Researcher: The starting design is a nanobody against a DUF4168 domain-containing protein from an unclassified Acidithiobacillus, numbered sequentially rather than by antibody convention.

Target: MAFAAMSPSPGMQSGQGQPTQPSMQEPPAPSSVGHVNAQEMKNFAASVKEIQPINQHVQAIAANKSLSKEQKQEKVRSYGKQAMAILSEHHLTPDEYNSLIHKAETDPSFAKRANAEIQKIG

Nanobody: EVQLVESGGGLVQPGGSLRLSCTTSTSLSSFDSLGWYRQAPGKQRELVASIRRNGETVYADSMKGRFTISRDNARNTVFLEMNNLTTEDTAVYYCNAREKLWEVLAVSYWGQGTQVTVSS

Predicted starting complex, target first:
Amino acid sequence: MAFAAMSPSPGMQSGQGQPTQPSMQEPPAPSSVGHVNAQEMKNFAASVKEIQPINQHVQAIAANKSLSKEQKQEKVRSYGKQAMAILSEHHLTPDEYNSLIHKAETDPSFAKRANAEIQKIG
Amino acid sequence: EVQLVESGGGLVQPGGSLRLSCTTSTSLSSFDSLGWYRQAPGKQRELVASIRRNGETVYADSMKGRFTISRDNARNTVFLEMNNLTTEDTAVYYCNAREKLWEVLAVSYWGQGTQVTVSS
């Protein structure tokens, strides 16, 4: 369950069917994401919650053998723009979001905090 | 379609060693990160180790010094060397690969898992 629930489906929930999702990005300096205050955590959790269905669509697109490579790229780009708008509304840059995703995937106590905040949103 | 196949699990005595392998159906260079997770009965899945495209490795604190993640790009294989095993290492171990498709959008792939049992 933990942060695994944040990964894009069709990953596992706590095992296989949920988002444990490493988002690769350049690692930030440890001090830049070493402390995440309550508001930053809420912004992050809201972003994860709202981007989750987009990642599910993207996972399905990647697996769709009826789509050409070009069609897949265009559809993913369209969803990418939606995800960027969500981040902007929650005051996160893509780099900040990707850094927090990485932290949640590598730091179990942070993942637990993030999952708890996501559950509050419902 | 991306497939991950784990192998190398089994029964081992405390203090023993095992090497897990995960072979992917596509080039390892297509993934932003590759990793091993584990889930013990009644517990949440937890990170064991990961390796990023740039070679950076991350280990959960309890695995440091005992476990080593590595990869062989030519064979599309990720390894987990596990040494000095204890009964608390008993779990199903899962291979994970993550592919970043666009900025903040990524897909994850999981293997079916391989059982590691540490028992005297």

How does it sit?

Modeller: Its CDR3 loop lies against target helices, with binder Val104 and Leu105 on largely hydrophobic surface, while CDR2 meets target His102 and Thr106. All structures and binding changes here are computed, not measured.

Researcher: The first candidate has D32A, R98F and S108D. Binder Asp32 has no stable contact, Arg98 grazes target Glu105, and Ser108 makes a backbone hydrogen bond to target Gln59.

Modeller: Predicted binding is greatly reduced. No reliable pose emerges, so contacts cannot explain why.

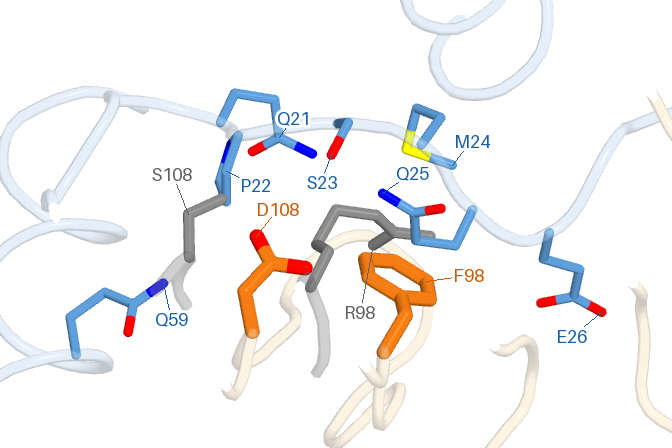
R98F and S108D with target Gln21 to Glu26 and Gln59, showing old side chains in gray, new in orange and target residues in blue. Only one of the repeated predictions is pictured each time, with dashes for its possible hydrogen bonds; the text follows the consensus of the predictions, so the two can differ.

Researcher: What about K100I, W102E and S108N? Binder Lys100 brushes target Asn98, Trp102 rests on target Gly80 and Met84, and Ser108 bonds to target Gln59.

Modeller: This is expected to be a much stronger binder and becomes the running best. In a shifted pose, Glu102 meets target Val76, Arg77 and Gly80, Asn108 keeps the backbone bond, and Ile100 has no lasting contact. Binder Ala106 gains a backbone bond to target Asn55. Glutamate may suit the positive Arg77, though no substitution is isolated.

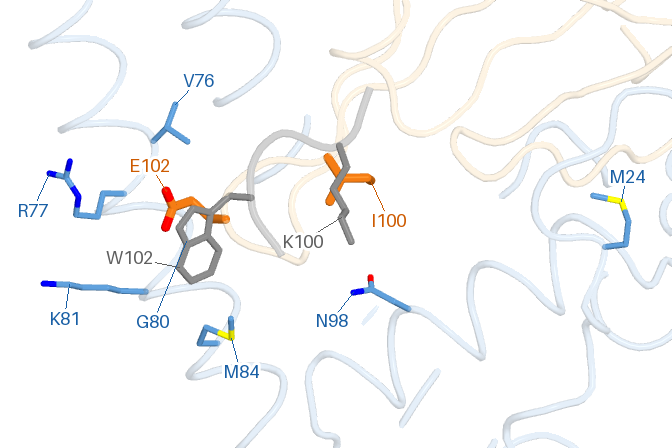
W102E and K100I with target Val76, Arg77, Gly80, Met84 and Asn98.

Researcher: And G55W, V58Q and A106H? Binder Gly55, Val58 and Ala106 respectively graze target Met24, lie against Thr106 and bond to Asn55.

Modeller: They are predicted to be neutral and are not kept. Trp55 finds no partner, Gln58 still meets Thr106, and His106 adds contacts with target Asn98 and Ile101. Binder Val104 loses target Tyr97, perhaps offsetting that gain.

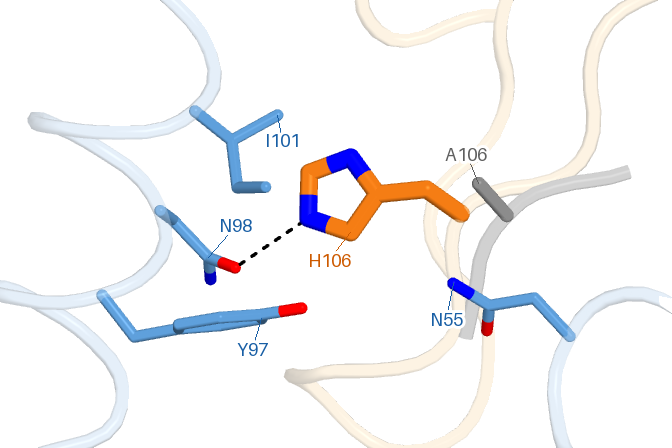
A106H with target Asn55, Tyr97, Asn98 and Ile101.

Researcher: Next come E56N, L105T and V107L. Binder Glu56 hydrogen-bonds to target His102, Leu105 sits against target Tyr79 and Gly80, and Val107 skims target Val58, Gln59 and Ala62.

Modeller: The predicted effect is strongly negative. Leu107 settles on Gln59 and Ala62, but Thr105 moves to target Val58, and binder positions 52 and 56 lose their hydrogen bonds to His102. Small, polar threonine may fill leucine's site poorly.

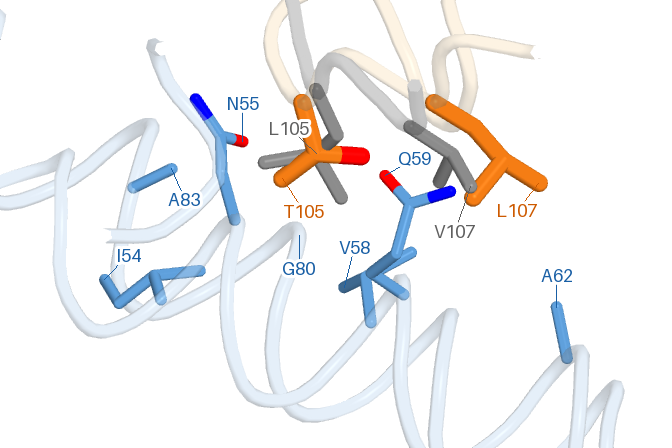
L105T and V107L with target Val58, Gln59, Ala62 and Gly80.

Researcher: How do R52F, N54D and G55F fare? Binder Arg52 stacks against and hydrogen-bonds to target His102 and forms a salt bridge with target Glu105. Binder Asn54 and Gly55 brush target Met24.

Modeller: Predicted binding is improved, making this the running best. Phe52 lies against target His102 and Thr106, while Asp54 and Phe55 have no stable contacts. Aromatic packing may repay the lost polar bonds.

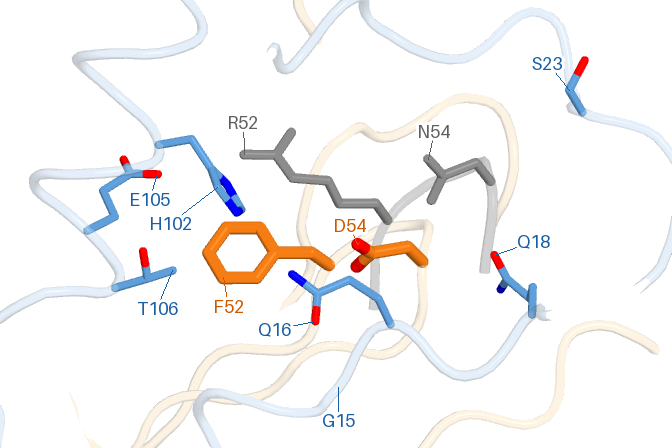
R52F and N54D with target His102, Glu105 and Thr106.

Researcher: What of E102D, V104L and L105I? Binder Glu102 contacts target Val76, Arg77 and Gly80; Val104, target Leu87, Pro94 and Tyr97; and Leu105, target Tyr79 and Gly80.

Modeller: This candidate is predicted to bind far more weakly. Asp102 hardly reaches the target, Leu104 trades Tyr97 for target Ala83 and Met84, and Ile105 slips to target Val58. Hydrogen bonds to target Asn55 and His102 vanish. The chemistry is conserved, which suggests that length and branching matter here.

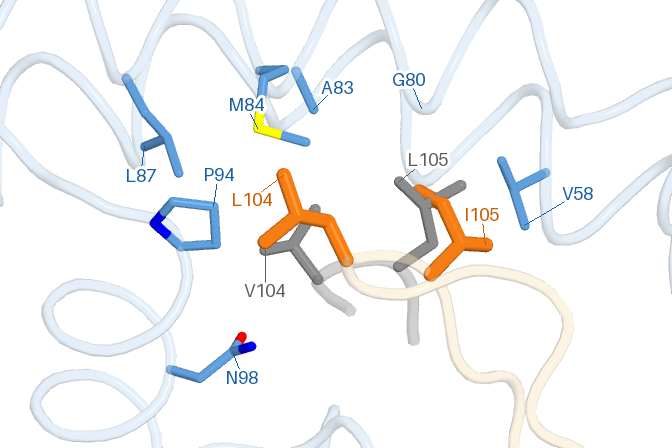
V104L and L105I with target Val58, Ala83, Met84, Leu87 and Pro94.

Researcher: Consider E103L, L105F and A106D. Binder Glu103 touches target Met84 and has a backbone bond to target Asn98, Leu105 covers target Tyr79 and Gly80, and Ala106 bonds to target Asn55.

Modeller: Together they are predicted to be highly deleterious. Both backbone bonds survive and Phe105 touches more surface, including target Ile51 and Ile54, but binder Val104 loses target Leu87 and Pro94. The ring may displace its neighbour, and Asp106 may be repelled by nearby target Glu105.

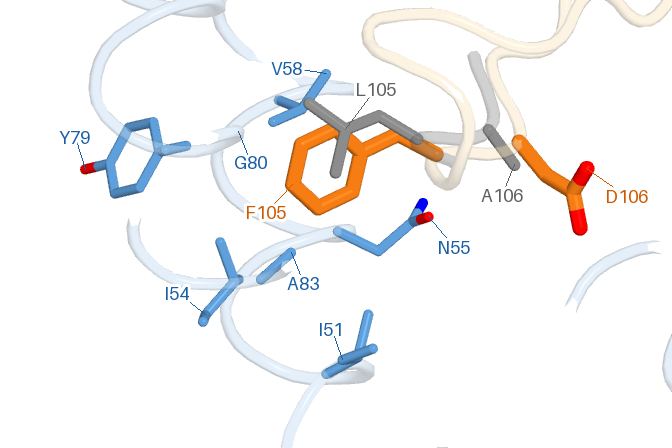
L105F and A106D with target Ile51, Ile54, Asn55 and Tyr79.

Researcher: And F55L, Y59W and A106I? Binder Phe55 has no regular partner, Tyr59 grazes target Met6, Ser7 and Ser9, and Ala106 bonds to target Asn55.

Modeller: This is expected to be a weaker binder. Ile106 keeps the backbone bond, while Leu55 and Trp59 make no lasting contact. Such small contact changes leave the cause unclear.

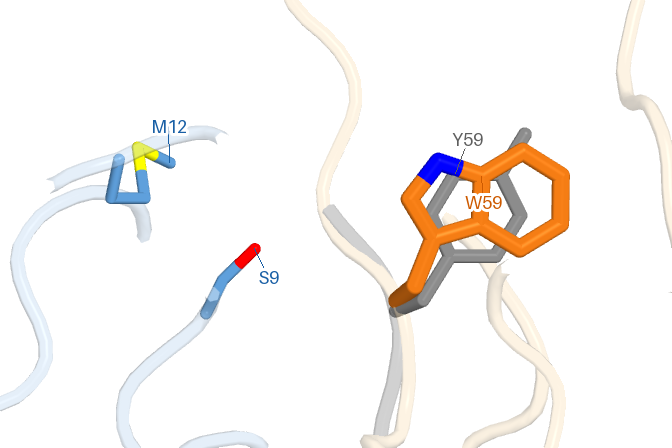
Y59W with target Ser9 and Met12.

Researcher: What happens with T57P, Y59N and E103D? Binder Thr57 lacks stable contacts, Tyr59 skims that same target loop, and Glu103 meets target Met84 and Asn98.

Modeller: Predicted binding is sharply reduced. Asp103 keeps its backbone bond but moves to target Pro94. Neither Pro57 nor Asn59 engages, and binder Phe52 and Glu56 lose their links to target Thr106 and His102, respectively. Proline may distort CDR2, or the shorter acid may reposition CDR3.

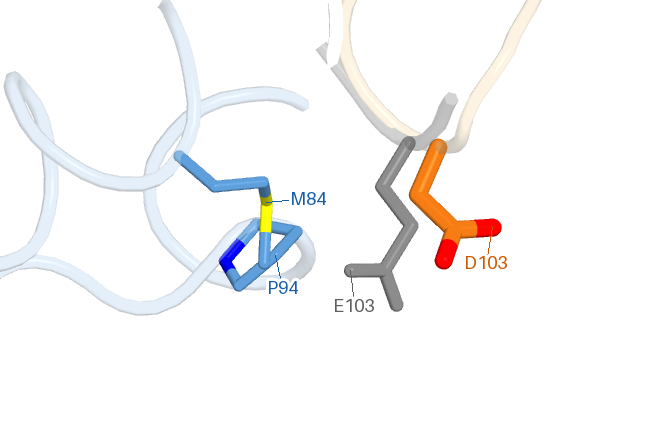
E103D with target Met84 and Pro94.

Researcher: Take F55M, V58L and L105N. Binder Phe55 has no regular partner, Val58 rests on target Met6 and Thr106, and Leu105 on target Tyr79 and Gly80.

Modeller: The predicted effect is negative. Met55 stays unengaged, Leu58 only brushes target Glu105, and Asn105 moves to target Val58 and hydrogen-bonds to target Asn55. That bond probably cannot replace leucine's hydrophobic fit.

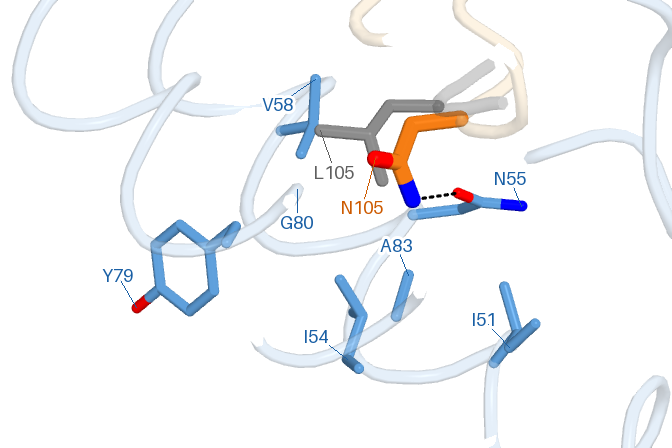
L105N with target Asn55, Val58, Tyr79 and Gly80.

Researcher: How about F52I, D54T and Y59I? Binder Phe52 covers target His102 and Thr106, Asp54 lacks stable contacts, and Tyr59 grazes the loop around target Ser7.

Modeller: The candidate is predicted to bind much more weakly. Ile52 reaches only His102, Thr54 and Ile59 have no firm contacts, and binder Glu56 loses its hydrogen bond. A branched side chain may span this patch less well than a ring.

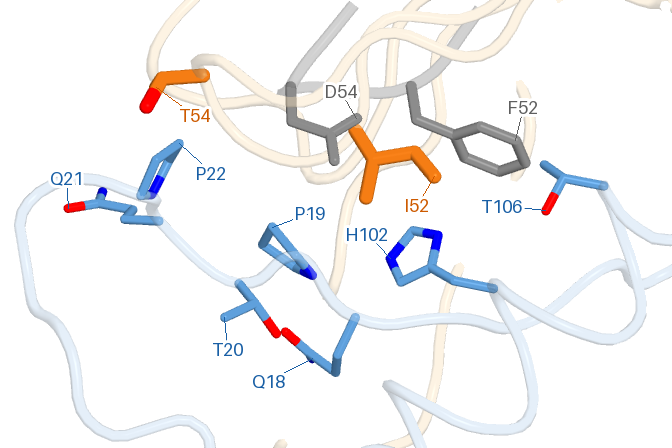
F52I and D54T with target His102 and Thr106.

Researcher: Next are S33K, F55G and A106L. Binder Ser33 and Phe55 have no lasting contacts, and Ala106 has its backbone bond to target Asn55.

Modeller: These are predicted to be beneficial and enter the running best. Lys33 forms a salt bridge with target Glu105, Gly55 stays unengaged, and Leu106 keeps the bond. The charge pairing is a plausible cause, though it is not isolated.

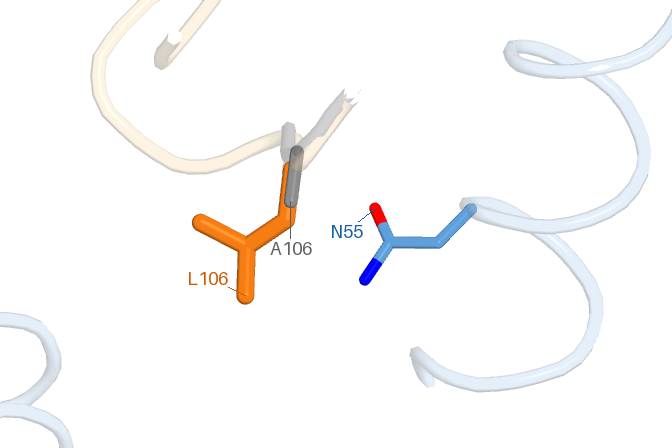
A106L with target Asn55.

Researcher: And E56I, E102N and Y109R? Binder Glu56 bonds to target His102 and touches target Thr106, Glu102 lies on target Val76, Arg77 and Gly80, and Tyr109 has no regular partner.

Modeller: Predicted binding is essentially unchanged, so the running best stands. Ile56 keeps only Thr106, while Asn102 and Arg109 merely graze the target. Binder Asp54 takes over hydrogen bonding to His102, which may compensate.

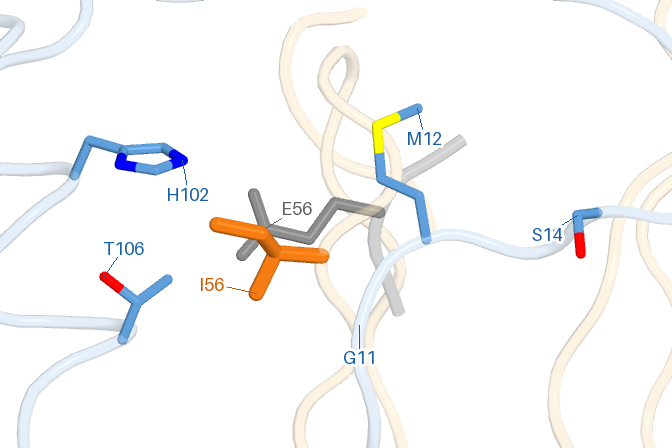
E56I with target His102 and Thr106.

Researcher: What about F52W, D54S and L106I? Binder Phe52 meets target His102 and Thr106, Asp54 is unengaged, and Leu106 bonds to target Asn55.

Modeller: The predicted effect is neutral, and nothing is kept. Trp52 also reaches target Glu105, Ser54 stays unengaged, and Ile106 retains the bond. Binder Glu56 loses Thr106, perhaps cancelling any gain from the larger ring.

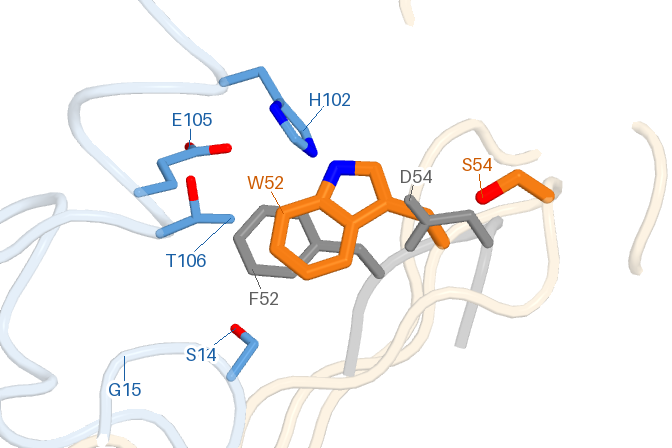
F52W and D54S with target His102, Glu105 and Thr106.

Researcher: And F52Y, T57I and L106V? Binder Phe52 and Leu106 start with those same contacts, and Thr57 with nothing stable.

Modeller: Predicted binding is again about unchanged. Tyr52 adds a hydrogen bond to target Glu105, Ile57 finds no partner, and Val106 keeps the backbone bond, while binder Glu56 loses target Thr106. Different aromatic rings seem to serve similarly here.

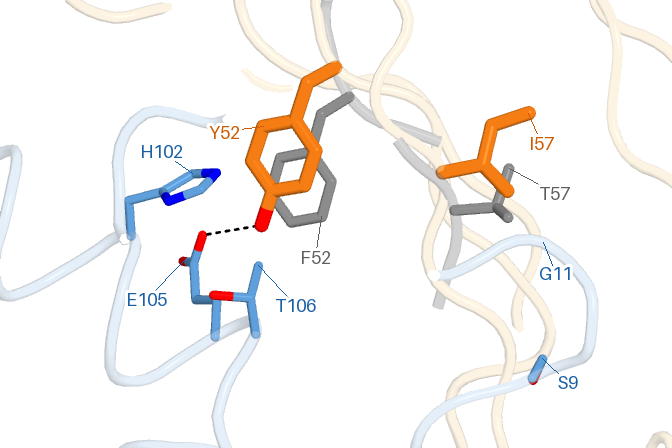
F52Y and T57I with target His102, Glu105 and Thr106.

Researcher: Which design is best overall?

Modeller: The one carrying S33K, R52F, N54D, K100I, W102E, A106L and S108N. It is predicted to bind far more tightly than the start, with a confidently modelled interface.

Its sequence: EVQLVESGGGLVQPGGSLRLSCTTSTSLSSFDKLGWYRQAPGKQRELVASIFRDGETVYADSMKGRFTISRDNARNTVFLEMNNLTTEDTAVYYCNAREILEEVLLVNYWGQGTQVTVSS

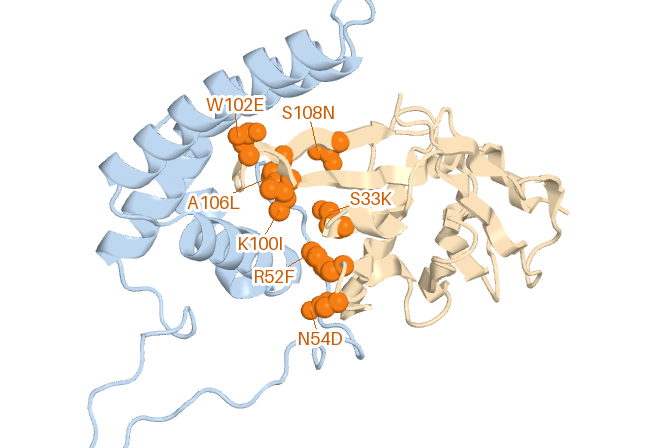
The final complex, with the target pale blue, the binder pale orange and side chains that differ from the start as orange spheres.

Researcher: What does this target want from a binder?

Modeller: Substitutions come in groups, so individual preferences are inferred. In CDR3, the predictions favor a precise hydrophobic fit: binder Val104 against target Met84, Leu87, Pro94 and Tyr97, and Leu105 against target Tyr79 and Gly80. Binder Glu102 suits the area around target Arg77, although asparagine appears tolerated. Binder positions 103, 106 and 108 make backbone bonds to target Asn98, Asn55 and Gln59, and 106 accepts varied side chains.

Elsewhere they favor an aromatic at binder position 52 over target His102 and Thr106, a hydrogen-bond partner for that histidine, and positive binder residues, Lys33 and Arg98, beside target Glu105. They disfavor replacing binder Leu105, Glu103 or Tyr59, or putting an acid near target Glu105. Extra contacts alone do not promise better predicted binding, especially when they displace existing ones.